Mutations in a minibinder designed against 3-hydroxyanthranilate 3,4-dioxygenase

The binder covered a surface formed by a strand, a helix and nearby loops of 3-hydroxyanthranilate 3,4-dioxygenase from Pseudomonadota. All structures described here were computed rather than measured, and every gain, loss or lack of change in binding was likewise an estimate.

Target sequence: MQLQYGMPLNLLDWAERNKGELKPPVCNAAIWPDGNYIINMVGGPNTRTDFHDNPTEEIFYQIKGNAYINVWDRGRFERIDLREGDVFLLPAHVIHSPQRPEPGLCFLVEQPRPPGAHDSLHWYCPVCAGEIWHISKQLESLVDDLPKAYQAFYAIGEEGRRCKHCGTVHPGKDYAAWHDMHLRAQH

Starting binder, 67 residues: MKELKTDSEIISYVREEFLKDKPFTIFIYGNDPEEGIKLALVDEEYKVYFAVLKREGDKYRLYFYEN

Predicted complex (target, then binder):
Amino acid sequence: MQLQYGMPLNLLDWAERNKGELKPPVCNAAIWPDGNYIINMVGGPNTRTDFHDNPTEEIFYQIKGNAYINVWDRGRFERIDLREGDVFLLPAHVIHSPQRPEPGLCFLVEQPRPPGAHDSLHWYCPVCAGEIWHISKQLESLVDDLPKAYQAFYAIGEEGRRCKHCGTVHPGKDYAAWHDMHLRAQH
Amino acid sequence: MKELKTDSEIISYVREEFLKDKPFTIFIYGNDPEEGIKLALVDEEYKVYFAVLKREGDKYRLYFYEN
Repeated sequence: MQLQYGMPLNLLDWAERNKGELKPPVCNAAIWPDGNYIINMVGGPNTRTDFHDNPTEEIFYQIKGNAYINVWDRGRFERIDLREGDVFLLPAHVIHSPQRPEPGLCFLVEQPRPPGAHDSLHWYCPVCAGEIWHISKQLESLVDDLPKAYQAFYAIGEEGRRCKHCGTVHPGKDYAAWHDMHLRAQH
Repeated sequence: MKELKTDSEIISYVREEFLKDKPFTIFIYGNDPEEGIKLALVDEEYKVYFAVLKREGDKYRLYFYEN
């Protein structure tokens, strides 16, 4: 029997063979890059300030280590913990920002996008949760498109990152600063 | 002249009419009836160019921001 994507593979063996891609700066690798589903192993550490609006569902299986997902919902931030061993099905259009502050392994499955569907990235003020900026695209490649979208945000400058509601300057790619500003604003 | 209604039509038009074979990734980040369609163009070296696609009469023109 000849199967298009090969025989079953052991995820942990695969992760060991690909461990160089599961740490900074890359932190992820496709398991079956030619498959219809988008199936990645995601490592760490890797944190981010963008929030993603995916028009399809995402499955997270946290194989090793702990992570969490920041969610923006109707002007508020929520946190969803992904503890080692957790499986989580994220609905489409839930605006989310996965945070992986430590080394770990996450098995991530995404759907292929239907024709005409857009993904969007959003940046929110850590103090008031107002939207700073967003960008959208019919993604052709997650690996190629997303890093360029990040660079577009970083290029809008300090005035472009200033929250129009409260005047806070979004810290760009610096998640530690974003998180610290957010924690201080809760008090 | 065909009216550009979808993001796919806009991106195709910009690529064909202004960028030819240059390998820019094109993002749309705004669409204002008076200012035009706001674009971020990112090349393979990760340089970012901001531009606006404006309808002027029966055709569109692409204007790059300075700086």

On the target, the strand contributed Trp133 through Lys137, the helix presented residues between Asp145 and Ile156, and the loops supplied His118 and Gln138. The binder faced this surface with its first three strands and its first helix. Each candidate carried one mutation and was compared with the template, meaning the best design up to that point.

Candidate 1. The binder received arginine in place of Lys47, a third-strand residue with no stable contact to the target. The variant was predicted to bind about as well as the template, and the mutation was not kept. Arg47 made no lasting contact either. Exchanging one long, positively charged side chain for another presumably gave the target nothing new to sense.

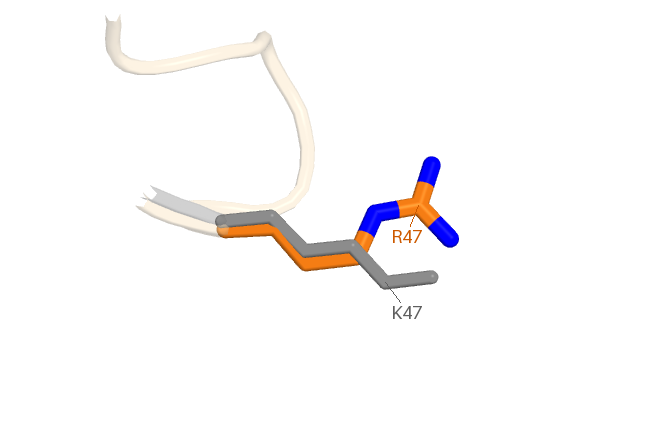
Arginine in place of binder Lys47, with the old side chain gray and the new one orange; target residues, blue in these close-ups, are too distant to appear here. Only one of the repeated predictions is pictured each time, with dashes for its possible hydrogen bonds; some don't hold up in repeat predictions, and the text doesn't count them.

Candidate 2. Isoleucine was put in place of Val48, which lay in the binder's third strand and rested against Gln151, Ala152 and Ala155 of the target helix. The variant's affinity was estimated to be lower than the template's, and valine stayed. Ile48 met the same residues, so its extra carbon found no new partner. The short target alanines allow a close approach to the helix, and the larger side chain may have crowded that fit.

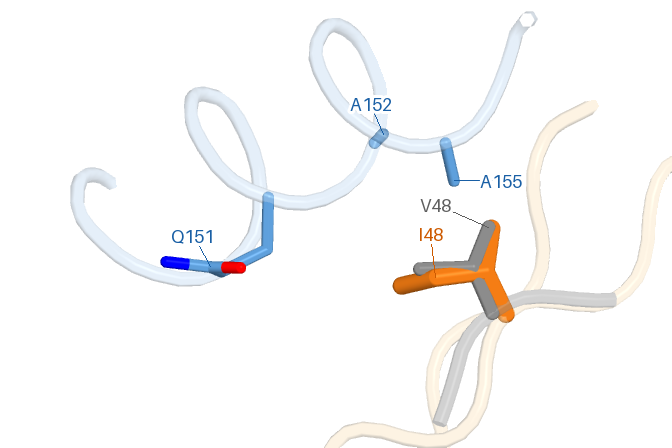
Isoleucine in place of binder Val48, with target Gln151, Ala152 and Ala155.

Candidate 3. Alanine was introduced in place of Ser8, which sat in the binder's first helix and only grazed target Gln138. Predicted binding held steady, and the template was unchanged. Ala8 had no persistent contact with the target. The serine hydroxyl therefore seemed to contribute little in this template.

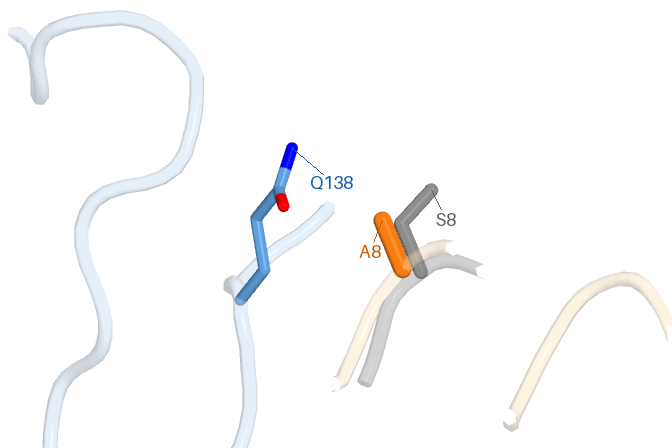
Alanine in place of binder Ser8, with target Gln138.

Candidate 4. This candidate had tryptophan in place of Tyr29, a first-strand residue of the binder that lay against target Trp133 and Ile135. Following the mutation, the target was expected to be bound as well as by the template, so tyrosine was retained. Trp29 covered the same residues. Elsewhere, binder Ser8 gained a hydrogen bond to target Gln138, and the backbone of binder Ile28 gained one to target Ser136, without evident benefit. Either aromatic ring appeared adequate for this hydrophobic patch.

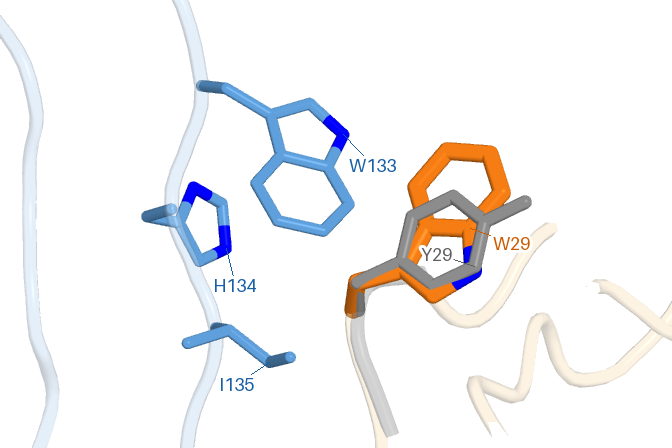
Tryptophan in place of binder Tyr29, with target Trp133, His134 and Ile135.

Candidate 5. Threonine was placed at position 42 of the binder's second strand, in place of a valine that pressed against target Lys148. The variant was predicted to bind far worse than the template and was discarded. It could not be placed on the target with confidence, so no contacts could be assigned. Threonine has nearly the shape of valine but carries a hydroxyl instead of one methyl group. A lysine offers a hydrocarbon stem as well as a charged tip, and a polar group buried against that stem could have been costly, although the lack of a reliable structure left this untested.

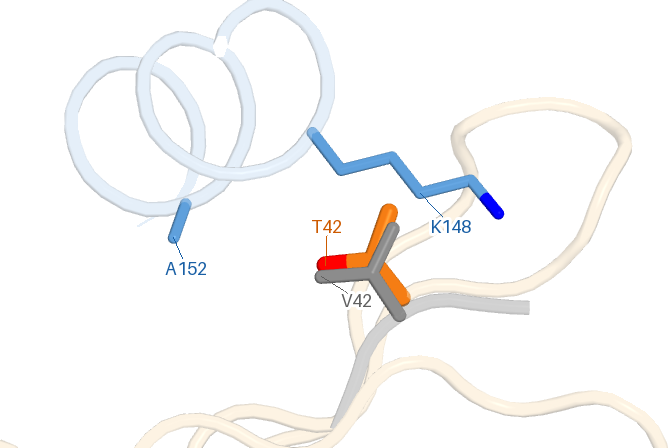
Threonine in place of binder Val42, with target Lys148 and Ala152.

Candidate 6. The binder was given alanine in place of Val48, the residue lying on target Gln151, Ala152 and Ala155. Its affinity was estimated to be close to that of the template, which stayed as it was. Ala48 only brushed those residues. Binder Phe50 now reached target Ala152, while the hydrogen bond between the backbones of binder Ile28 and target Ser136 was lost. Taken with candidate 2, this suggested that position 48 tolerated shrinking better than growth, perhaps because Phe50 could take over some of the packing.

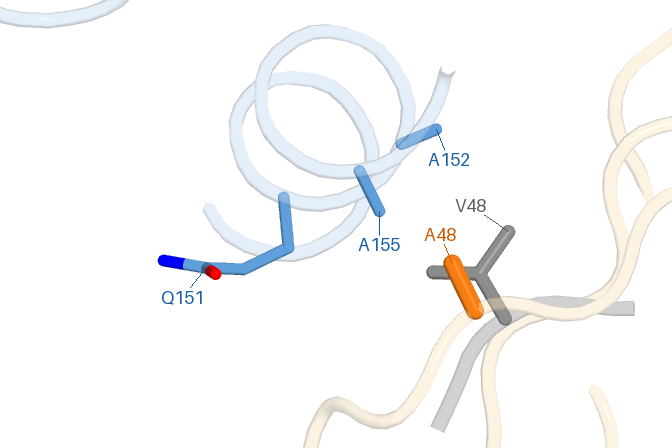
Alanine in place of binder Val48, with target Gln151, Ala152 and Ala155.

Candidate 7. Methionine was put in place of Phe27, in the binder's first strand. The phenylalanine spanned the target's strand and helix, touching Ile135, Lys137, Lys148 and Ala149. The computed verdict on binding was no real change, and the mutation was not carried forward. Met27 preserved all of these contacts, and binder Ser8 formed a hydrogen bond to target Gln138. A long, flexible, nonpolar side chain could apparently fill this space as well as a ring.

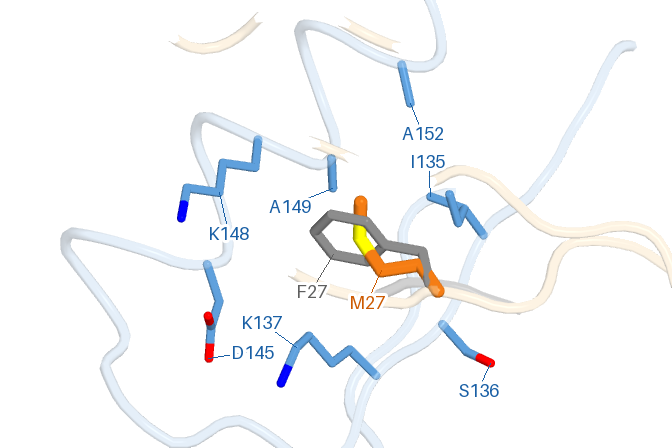
Methionine in place of binder Phe27, with target residues including Ile135, Lys137, Lys148 and Ala149.

Candidate 8. Glycine was introduced in place of Tyr46, a third-strand residue of the binder that covered target Pro147, Lys148 and Gln151. With this mutation, the target was predicted to be bound less well than by the template, and tyrosine remained. Gly46 kept only a glancing contact with Gln151. Aromatic rings pack well against proline and the stem of lysine, and losing that packing was the likely cause. Glycine may also have loosened the binder's strand.

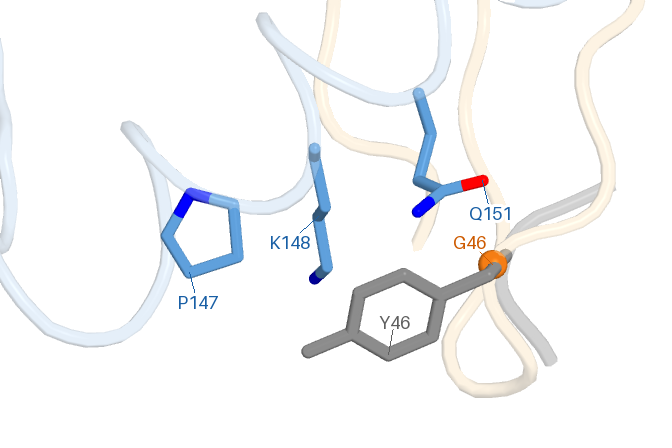
Glycine in place of binder Tyr46, with target Pro147, Lys148 and Gln151.

Candidate 9. The same site on target Pro147, Lys148 and Gln151 was presented with phenylalanine in place of binder Tyr46. This variant was expected to bind about equally well and did not replace the template. Phe46 maintained the tyrosine's contacts. Since removing the hydroxyl had no apparent cost and removing the whole side chain did, the ring seemed to be the useful part.

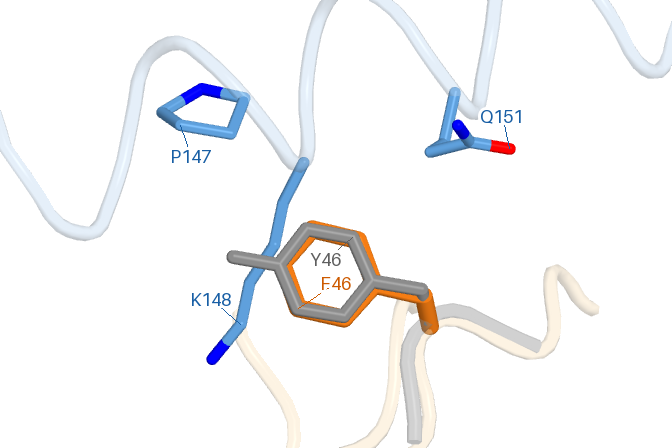
Phenylalanine in place of binder Tyr46, with target Pro147, Lys148 and Gln151.

Candidate 10. Valine was put in place of Ile26, a first-strand residue of the binder in marginal contact with target Lys137. The estimated affinity was similar to the template's, and isoleucine was kept. Val26 touched Lys137 just as lightly. Side chains alternate between the faces of a strand, so this one probably pointed away from the surface engaged by its neighbors Thr25 and Phe27.

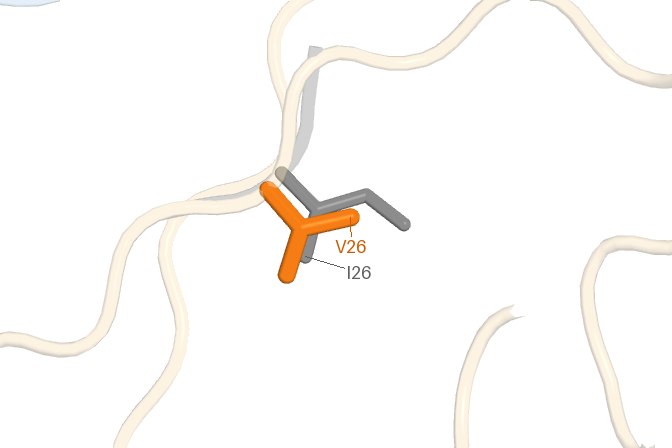
Valine in place of binder Ile26, with no target residue near enough to be drawn.

Candidate 11. The binder's first helix received glutamine in place of Asp7, which lay against target His118 and was hydrogen bonded to it. Predicted binding improved, and this candidate became the template. Gln7 gave up that hydrogen bond but still leaned on His118. It also packed against target Lys137 and formed hydrogen bonds to Ser136 and the backbone of Gln138. Glutamine is longer than aspartate, and its neutral amide can both donate and accept hydrogen bonds, which plausibly let it reach and satisfy the end of the target strand. New hydrogen bonds also linked binder Ser8 to target Gln138 and the binder's Ile28 backbone to target Ser136. Both had appeared in candidate 4 with no predicted gain, so the glutamine's own contacts were the likelier explanation.

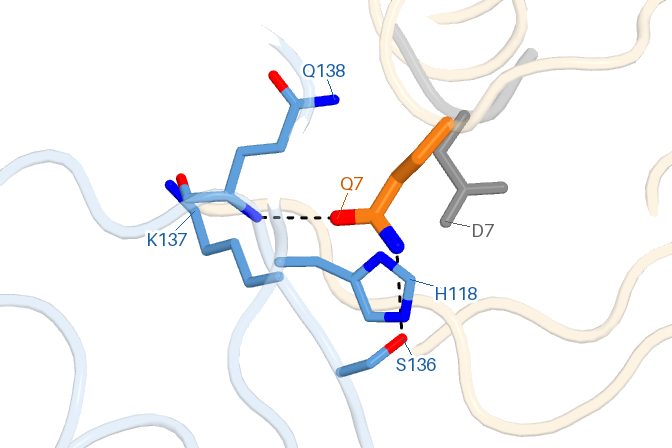
Glutamine in place of binder Asp7, with target His118, Ser136, Lys137 and Gln138.

Candidate 12. Arginine in place of binder Lys47 was tried again, now alongside Gln7, with the lysine still making no stable target contact. The target was expected to be bound as well as by the template, and lysine was retained. As in candidate 1, Arg47 stayed clear of the interface, which probably accounted for the neutral result.

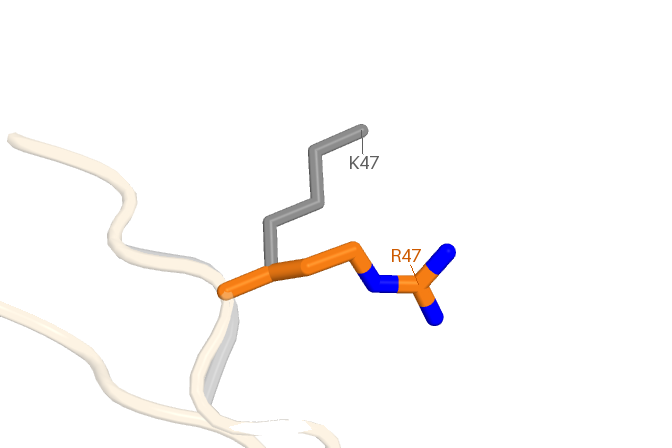
Arginine in place of binder Lys47, with no target residue within drawing range.

Candidate 13. Methionine was introduced in place of Ala40, a second-strand residue of the binder that lightly touched target Ile135 and Ala152. The variant was predicted to bind worse than the template and was dropped. Met40 packed against target Trp133 and Ala152, but other contacts shifted. Binder Gln7 moved its Ser136 hydrogen bond to that residue's backbone, Ser8 lost its bond to target Gln138, and Thr25 no longer packed on target Lys137. A new salt bridge between binder Arg15 and target Glu140, and a hydrogen bond from the binder's Ile26 backbone to Lys137, did not make up the difference. The long side chain may have wedged into a space suited to alanine and displaced the binder.

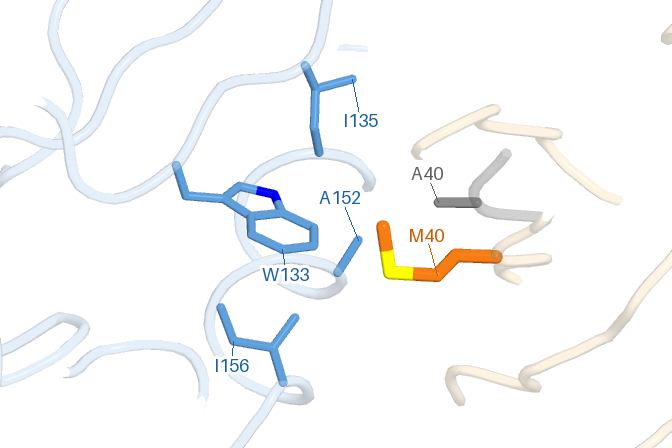
Methionine in place of binder Ala40, with target Trp133, Ile135, Ala152 and Ile156.

Candidate 14. This candidate carried isoleucine in place of binder Phe27, the ring lodged among target Ile135, Lys137, Lys148 and Ala149. Its affinity was estimated to fall below the template's, so phenylalanine stayed. Ile27 lost contact with Lys148 while keeping the others. The contacts of binder Gln7, Ser8 and Thr25 changed as in candidate 13, and the salt bridge from binder Arg15 to target Glu140 reappeared. Methionine had reached Lys148 in the earlier template, so being nonpolar was apparently not enough. The shorter isoleucine, branched close to the backbone, probably spanned the site less well.

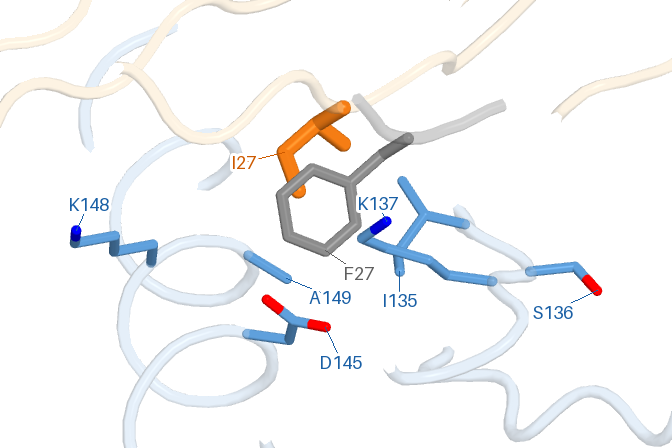
Isoleucine in place of binder Phe27, with target residues including Ile135, Lys137, Lys148 and Ala149.

Candidate 15. Arginine was put in place of Lys59, which lay in the binder's fourth strand without any persistent target contact. Computed binding was essentially unchanged, and the template was kept. Arg59 was equally uninvolved. As at position 47, an exchange that preserved charge away from the interface seemed to matter little.

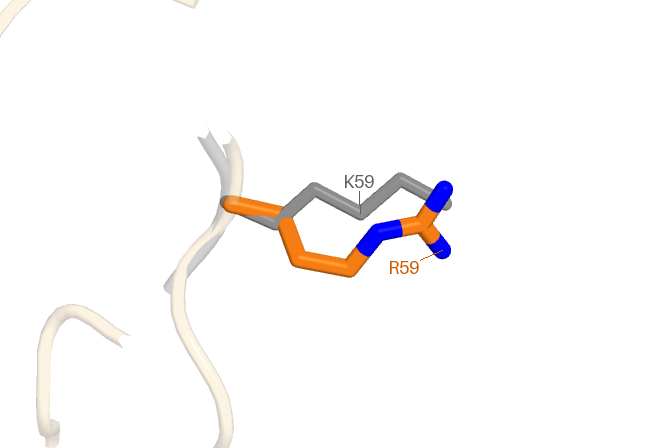
Arginine in place of binder Lys59, with no target residue close enough to show.

Candidate 16. The binder was given arginine in place of Tyr29, whose ring covered target Trp133 and Ile135. Following this mutation, the target was predicted to be bound far less well than by the template, and the candidate was rejected. Arg29 still lay against both residues, and its backbone formed a hydrogen bond to target His134. Binder Asn67 also came to rest on target Ile156. The contacts alone thus did not explain the result. Given that tryptophan was tolerated, the patch probably favored a broad, uncharged ring and penalized a charged group partly withdrawn from water.

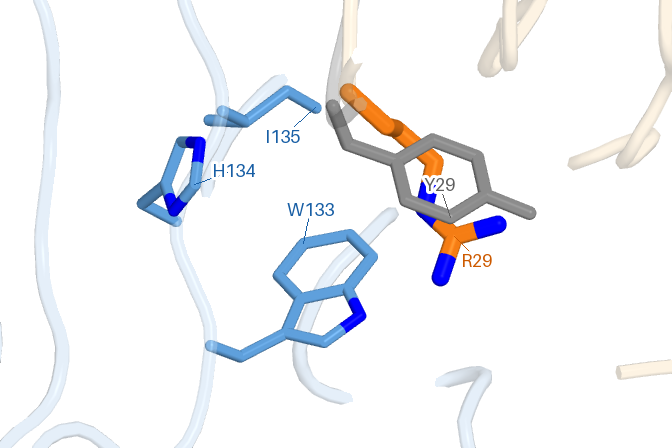
Arginine in place of binder Tyr29, with target Trp133, His134 and Ile135.

Candidate 17. Threonine was introduced in place of Ile11, a residue of the binder's first helix with no stable target contact. The variant was predicted to bind better than the template and replaced it. Thr11 made no lasting contact of its own. However, binder Gln7 gained packing against target Ser136, and binder Ser8 now bonded to target Gln138 through its backbone instead of its side chain. Position 11 lies about one helical turn from these residues, so a smaller side chain may have let the helix settle differently. Any such effect was indirect, and the contacts did not establish the cause.

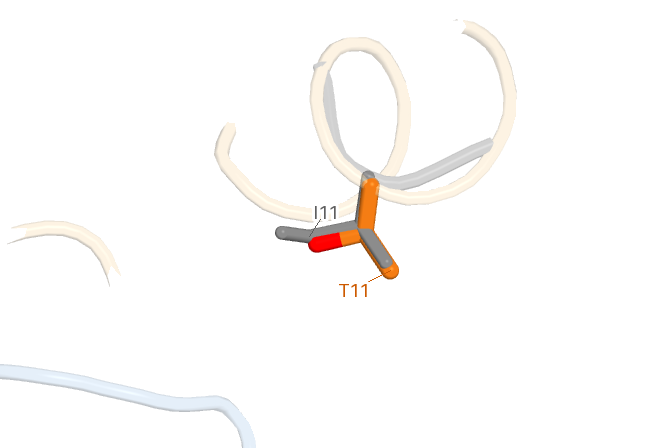
Threonine in place of binder Ile11, with no target residue near enough to be drawn.

Candidate 17 was the best design overall, combining glutamine in place of Asp7 with threonine in place of Ile11. It was predicted to bind far better than the starting design, and its interface was modelled with confidence.

Final binder: MKELKTQSEITSYVREEFLKDKPFTIFIYGNDPEEGIKLALVDEEYKVYFAVLKREGDKYRLYFYEN

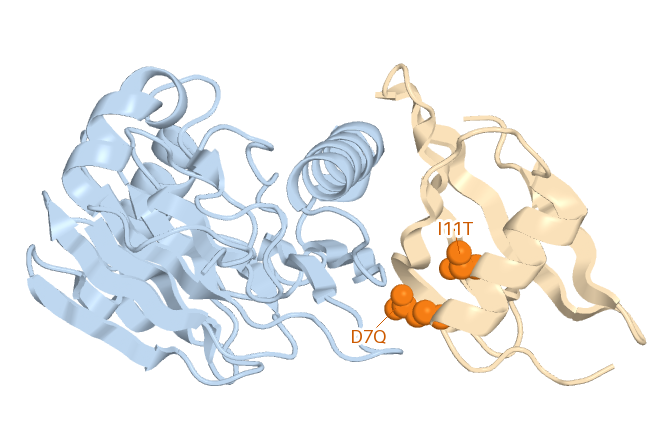
The whole final complex, with the target pale blue, the binder pale orange and the side chains of binder Gln7 and Thr11 as orange spheres.

The predictions favored a binder that laid a largely nonpolar sheet across the target's strand and helix, with hydrogen bonds along the edge. Binder position 27 called for a long hydrophobic side chain, phenylalanine or methionine, reaching from target Ile135 to Lys148. Aromatic rings suited position 29, over target Trp133 and Ile135, and position 46, over Pro147, Lys148 and Gln151. Valine was preferred at position 42, against Lys148, and small residues fitted at positions 40 and 48, near Ala152. Binder Phe50 covered target Trp133, Ala155 and Ile156, Thr25 was hydrogen bonded to Lys148, and the Ile28 backbone paired with Ser136, although none of these three binder residues was varied.

Both predicted gains came from the binder's first helix. Glutamine was favored at position 7, where in the final model it packed against target His118, Ser136 and Gln138 and was hydrogen bonded to Ser136, and threonine was favored at position 11. The predictions argued most strongly against a charged arginine at position 29 and a polar threonine at position 42. They also disfavored added bulk at positions 40 and 48, the shorter isoleucine at position 27, and loss of the ring at position 46.